Client: What surface does the binder cover on this target, an AMP-binding protein from Streptomyces?

Target, possibly a single domain: TTFVDLFEQRVRQAPQATAAEFGDHSLTYDQLNTRANQLARWLITQGVGPEKRVAISLPRSLDWLIAVLAVMKSGGA

Starting minibinder: SPPAAYAYDFDEEGRLLREEPYSPEARPLSPEELAEAGRFFARESRRRRAAPAEIELEDGSVLLLFMGRRSRRRLGRELARRVLGISPEELRQ

Structure prediction before any mutation:
Amino acid sequence: TTFVDLFEQRVRQAPQATAAEFGDHSLTYDQLNTRANQLARWLITQGVGPEKRVAISLPRSLDWLIAVLAVMKSGGA
Amino acid sequence: SPPAAYAYDFDEEGRLLREEPYSPEARPLSPEELAEAGRFFARESRRRRAAPAEIELEDGSVLLLFMGRRSRRRLGRELARRVLGISPEELRQ
Repeated sequence: TTFVDLFEQRVRQAPQATAAEFGDHSLTYDQLNTRANQLARWLITQGVGPEKRVAISLPRSLDWLIAVLAVMKSGGA
Repeated sequence: SPPAAYAYDFDEEGRLLREEPYSPEARPLSPEELAEAGRFFARESRRRRAAPAEIELEDGSVLLLFMGRRSRRRLGRELARRVLGISPEELRQ
């Protein structure tokens, strides 16, 4: 059982619960999952996959968490 | 709105293979920052165990560096508590 599996199970169990906060901003599990899946699909089209050397730059924010999850989701394909 | 993310793919010698912005707000790395990422991948590719890394850039943004399944699994364990509230005890269940 991977972290992504457990995360997606939590999304199904409590989609509207707050998953993360940064400053005045927050994301529910459903929102976080949706945004991470969108980025993950894009990363896959760019050739990201298991065993690839990937760097992602972004502001420190909730986008950081979206990106980390997206990379983890893209490695499972 | 989409994350202001910029993605980079490197080879095992640290050469840049591809770069693409995810959204129009994404800012590309400078040549110096790209060279630093390249040095990381060249160095870590010669090691048996690679860990994920995070580099704080001068403008306060972050560069996330990933390689291999082991790197991703290690990060997943680190995030279980932060995102799912799973303690080490719960993880062992």

Consultant: It covers a strand and the surrounding helices. Two binder strands pair with the target's R53 to L58 stretch, one on each side, and a binder helix lies over the target's F3, W64 and V68. Every structure and binding verdict here is computed, not measured.

Client: Binder A80, in that helix, only grazes target F3. Is A80M an improvement?

Consultant: Predicted binding is neither better nor worse, so the parent, our best design so far, stays. Methionine reaches target T2, F3 and L6, but binder V83 loses F3, perhaps cancelling the gain.

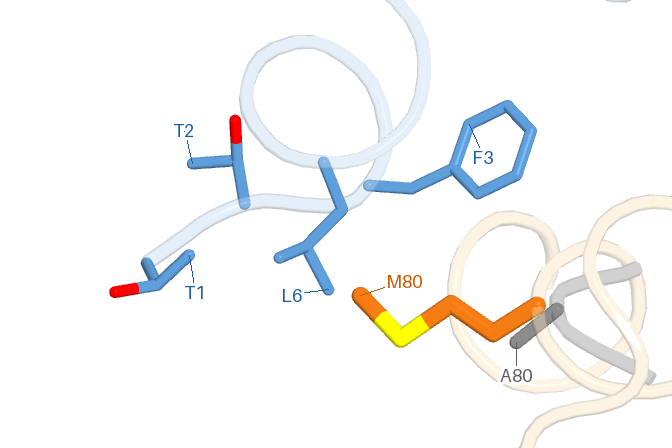
A80M near target T2, F3 and L6, with the old side chain gray, the new one orange and target residues blue. Each close-up shows one of several predicted models, with close polar atoms joined by dashes; a bond that most other predictions lack is treated as absent in the text.

Client: Binder S61, on a pairing strand, skims target L58, P59 and R60. Does S61R bind more tightly than the parent?

Consultant: Yes, in the prediction, and this mutant becomes the parent. Arginine rests against target L58 and P59. No salt bridge appears, so its long hydrocarbon stem probably helps by covering surface that serine cannot reach.

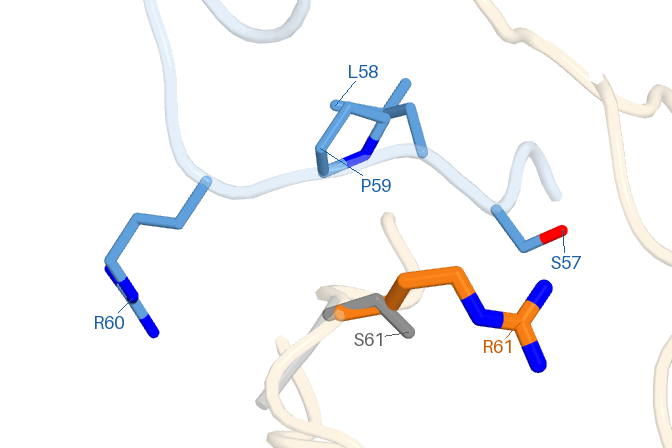
S61R beside target S57, L58, P59 and R60.

Client: Binder P21 is just within reach of target W42, and G76 of target F3 and M72. How does P21E/G76R affect the bound state?

Consultant: The modelled bound state is essentially unaltered, and the parent stays. Glutamate remains peripheral, while arginine lies against target F3 and M72. Binder F10 loses its backbone bond to target R53, which may offset the added packing.

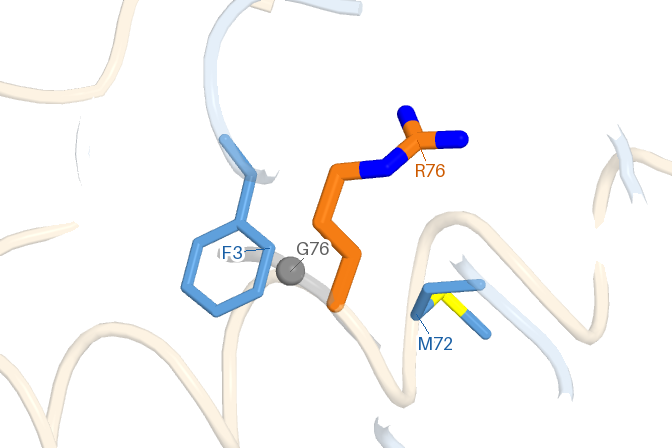
G76R with target F3 and M72.

Client: Binder Y8 contacts target A55 and pairs with its backbone, while Y22 sits against target L39 and W42. True or false: Y8F/Y22V would favor binding.

Consultant: False; it is predicted to disfavor binding strongly, so we keep the parent. Both new residues retain those partners, although binder P3 and A4 lose contacts. That hardly explains so large a drop. The missing hydroxyl at 8 or the missing ring at 22 could be responsible.

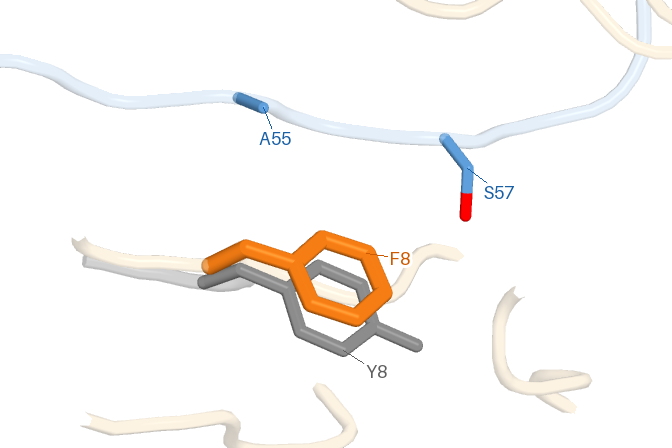
Y8F next to target A55 and S57.

Client: Binder E12 now only brushes target R53, and binder L57 brushes target S57. If we make E12H/L57N, do we lose affinity?

Consultant: Yes, predicted affinity falls, and both swaps are dropped. Histidine stays marginal, asparagine has no lasting target contact, and binder E54 loses its salt bridge to target R60. Removing a negative charge near R53 could hurt, as could making a hydrophobic strand position polar.

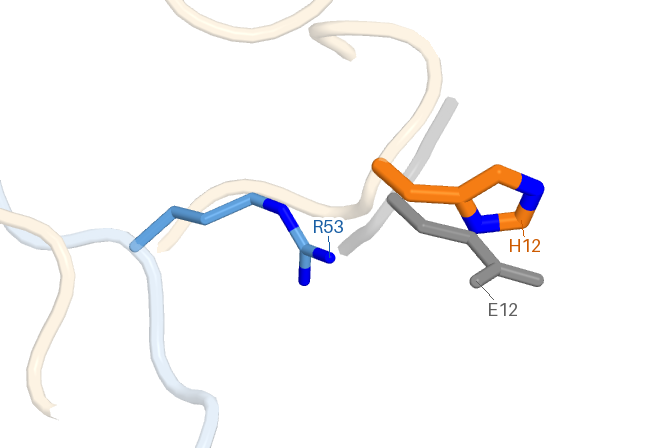
E12H near target R53.

Client: Binder A4 meets target P59 and D63, F66 meets target V54, I56 and V71, and L79 meets target F3, W64, L65 and V68. Would A4M/F66M/L79V make the complex more or less stable?

Consultant: Less stable, as modelled, so the parent stands. All keep their partners, and valine adds target L69, but binder R72 loses hydrogen bonds to the target backbone. A shorter side chain at 79 may shift the helix, though no swap is isolated.

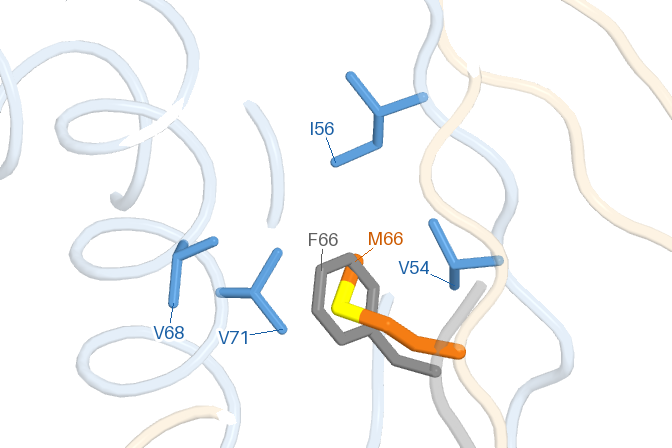
F66M among target V54, I56, V68 and V71.

Client: Binder Y8 and L65 both lie against target A55. Does Y8R/L65S improve binding?

Consultant: No, the prediction is a large regression, and neither is kept. The mutant has no reliably placed complex, so its contacts cannot be read. Putting a charge and a small polar group around a methyl side chain plausibly spoils the packing over the paired strands.

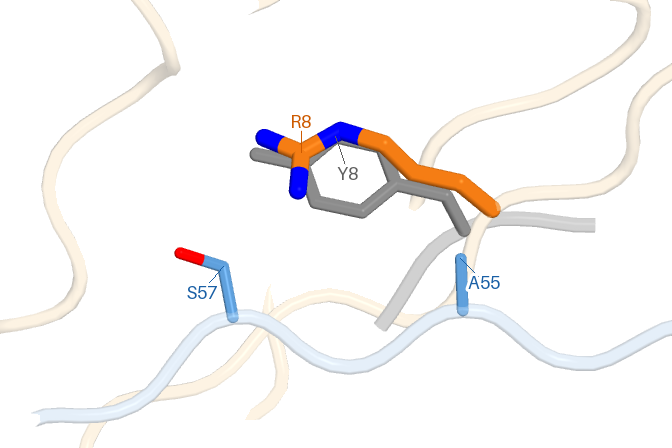
Y8R with target A55 and S57.

Client: Binder D9 makes glancing contact with target K52 and R53, and L75 leans on target V68. Is D9R/L75M a tighter binder?

Consultant: Yes, it is expected to bind more tightly, and it is the new parent. Arginine lies along target G47 and V48 and hydrogen-bonds to the G47 backbone, while methionine keeps V68. Reaching that loop may outweigh the like charge of nearby K52, but the credit could belong to either swap.

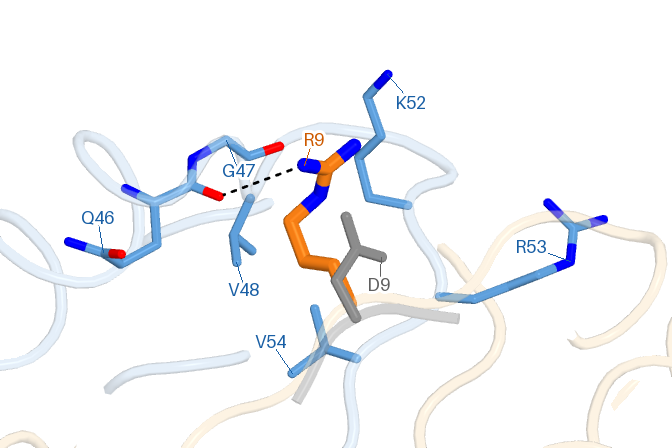
D9R beside target Q46, G47, V48, K52, R53 and V54.

Client: Binder L64 pairs with target I56 and touches L58, W64 and V68. Binder M67 touches target R53, and V83 touches target F3, F7, L65 and Y29. What does L64T/M67I/V83I do to the bound state?

Consultant: The computed bound state is destabilised, so the parent remains. Threonine keeps the pairing but trades hydrophobic packing for a hydrogen bond to target W64. I67 largely lets go of target R53, and I83 loses target L65. A hydroxyl may suit the greasy site at 64 poorly, though the other losses could contribute.

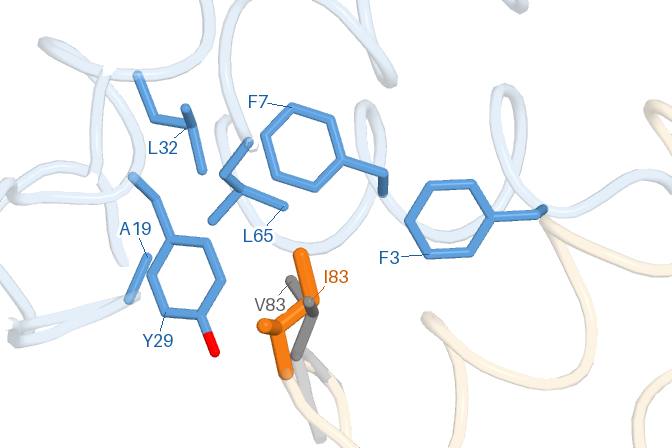
V83I among target F3, F7, A19, Y29, L32 and L65.

Client: Binder A4, in a loop, rests on target P59. True or false: A4M alone would favor binding.

Consultant: False; predicted binding is unaffected, and the parent stays. Methionine keeps P59 and bonds to target D63 through its backbone, which needs no particular side chain. This hints that the earlier loss with A4M came from F66M or L79V.

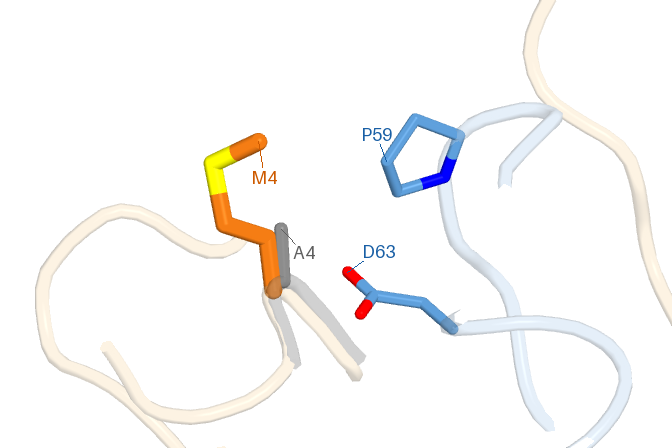
A4M near target P59 and D63.

Client: Binder V83 contacts target F3, F7, L65 and Y29, and L84 contacts target F3, L6, F7 and R10. Does V83I/L84R cost affinity?

Consultant: No, modelled affinity is kept, though without a gain the parent stays. Isoleucine adds target A19 and L32 and loses L65. Arginine leaves leucine's patch, pairs with the target A19 backbone and forms a salt bridge with target E21. The new polar bonds seem to compensate for the lost packing.

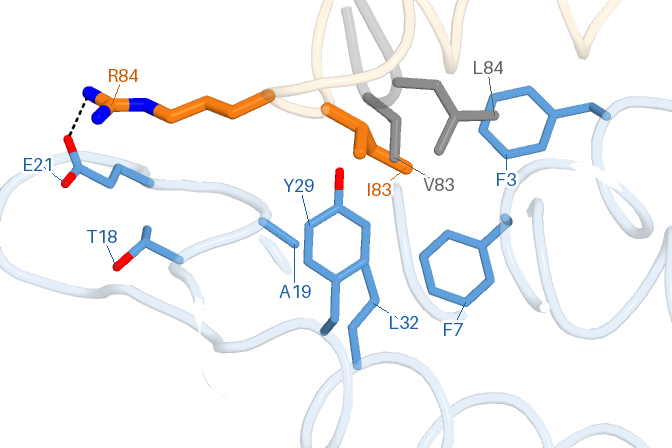
V83I/L84R with target F3, F7, T18, A19, E21, Y29 and L32.

Client: Binder R27, in a loop, scarcely reaches target S57. Is the complex more or less stable with R27P?

Consultant: About equally stable in the prediction, so it is not adopted. Proline is just as remote, although binder R61 gains a hydrogen bond to target S57. Position 27 probably contributes little.

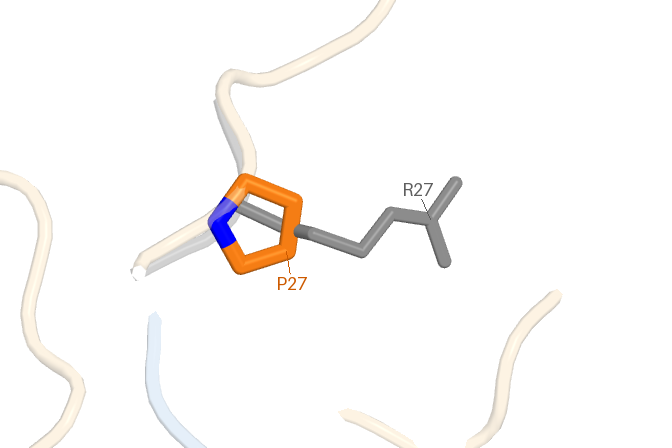
R27P, with no target residue close enough to draw.

Client: Binder E20 touches target W42 and Q46, F41 spans target R53, V54 and A55, and L64 contacts target I56, L58, W64 and V68. Is E20N/F41I/L64S an improvement?

Consultant: No, it is a large predicted regression, and the parent holds. Asparagine adds a hydrogen bond to target Q46, but isoleucine retains only target R53. Serine, like threonine, keeps the pairing and bonds to target W64 while shedding packing. The likely cost is less hydrophobic cover over the target strand, whichever swap matters most.

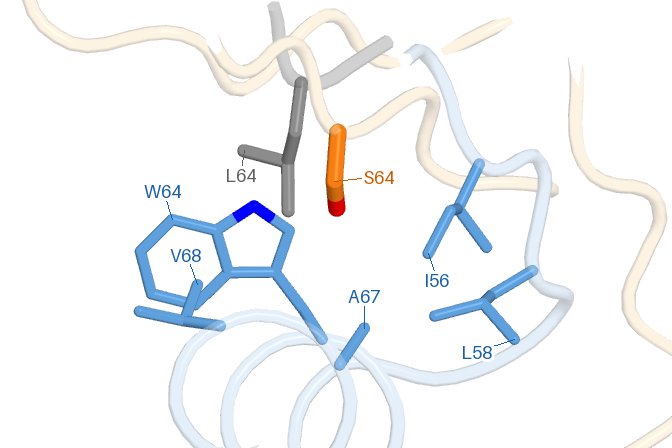
L64S amid target I56, L58, W64, A67 and V68.

Client: Binder S45 hydrogen-bonds to target R53, L65 covers target A55, and L79 touches target F3 and W64. Does S45F/L65Y/L79S bind more tightly?

Consultant: No, computed binding is weaker, and none is carried forward. Phenylalanine replaces the hydrogen bond with packing, tyrosine leaves target A55 and only skims V54, and serine keeps just target F3. Both leucines may fit their sites better than these substitutes, but the effects are entangled.

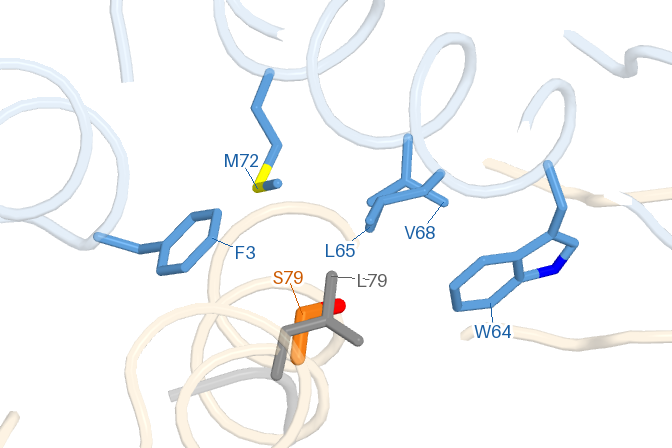
L79S facing target F3, W64, L65, V68 and M72.

Client: Binder F66 pairs with target V54 and touches V68 and V71. What is the impact of F66V on the bound state?

Consultant: It is predicted to be about unaltered, and the parent stays. Valine loses target V68 but keeps V71 and the backbone pairing. The ring appears dispensable, perhaps because valine is also hydrophobic and suits strands.

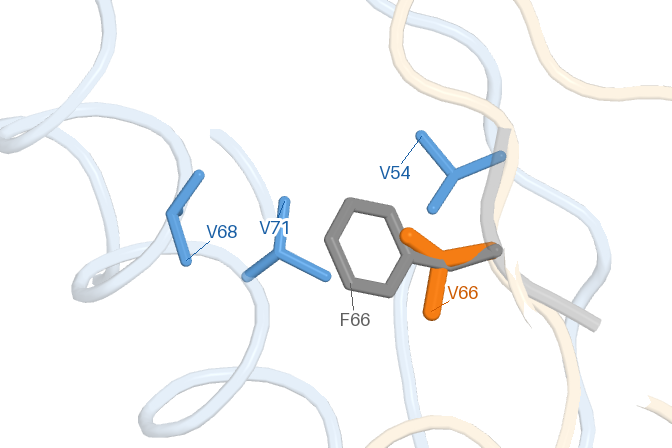
F66V with target V54, V68 and V71.

Client: Binder A5 grazes target I56, S57 and L58, A7 touches target W42, and L64 contacts target I56, L58, W64 and V68. True or false: A5L/A7L/L64A would favor binding.

Consultant: True, by prediction, and this mutant becomes the parent. Binder L5 packs against target I56, L58 and A67, and L7 against target W42, L43, Q46 and V48. Alanine keeps the pairing and nestles against target I56. Binder L5 may fill space vacated at 64, and unlike serine or threonine, alanine brings no hydroxyl. No swap is isolated, however.

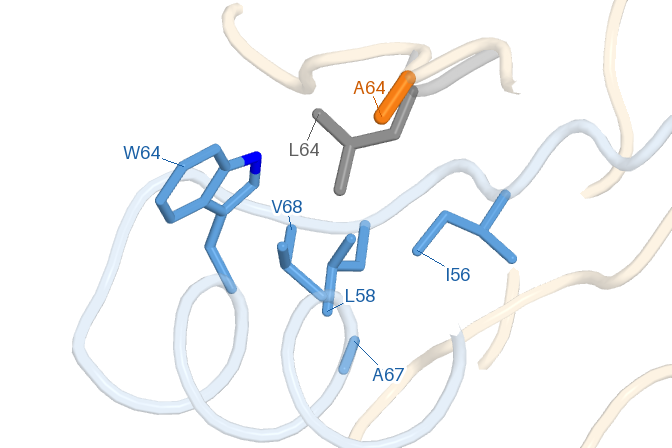
L64A amid target I56, L58, W64, A67 and V68.

Client: Which design is best overall?

Consultant: That one, with A5L/A7L/D9R/S61R/L64A/L75M. Its interface is confidently modelled, and its predicted binding is far better than the starting design's.

Its sequence is: SPPALYLYRFDEEGRLLREEPYSPEARPLSPEELAEAGRFFARESRRRRAAPAEIELEDGRVLALFMGRRSRRRMGRELARRVLGISPEELRQ

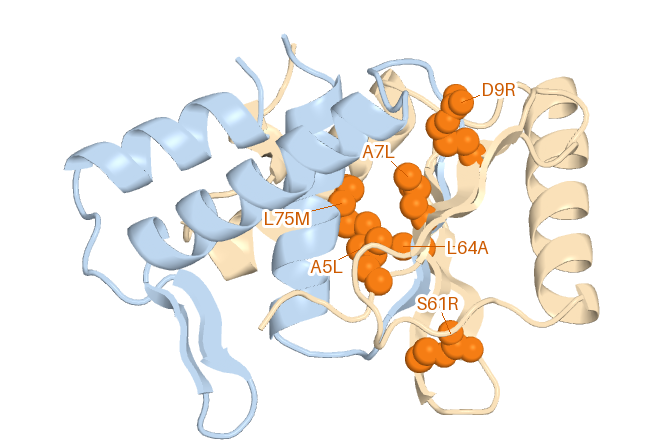
The final complex, with the target pale blue, the binder pale orange and side chains that differ from the start as orange spheres.

Client: So what does this target want from a binder?

Consultant: The predictions favor backbone pairing on both sides of its strand, through binder 6, 8 and 10 and binder 62, 64 and 66, with hydrophobic side chains covering it. They favor leucines at binder 5 and 7 together with alanine at 64, arginine at 61 against target L58 and P59, and arginine at 9 together with methionine at 75. On the helical side, binder L79, V83 and L84 cover the patch around target F3, though V83I/L84R is tolerated.

Binder Y8, Y22, F41, L65 and L79 are best kept, and serine or threonine at 64 avoided, although that evidence comes entirely from combined swaps. Extra contacts alone, as with A80M, bring no predicted benefit.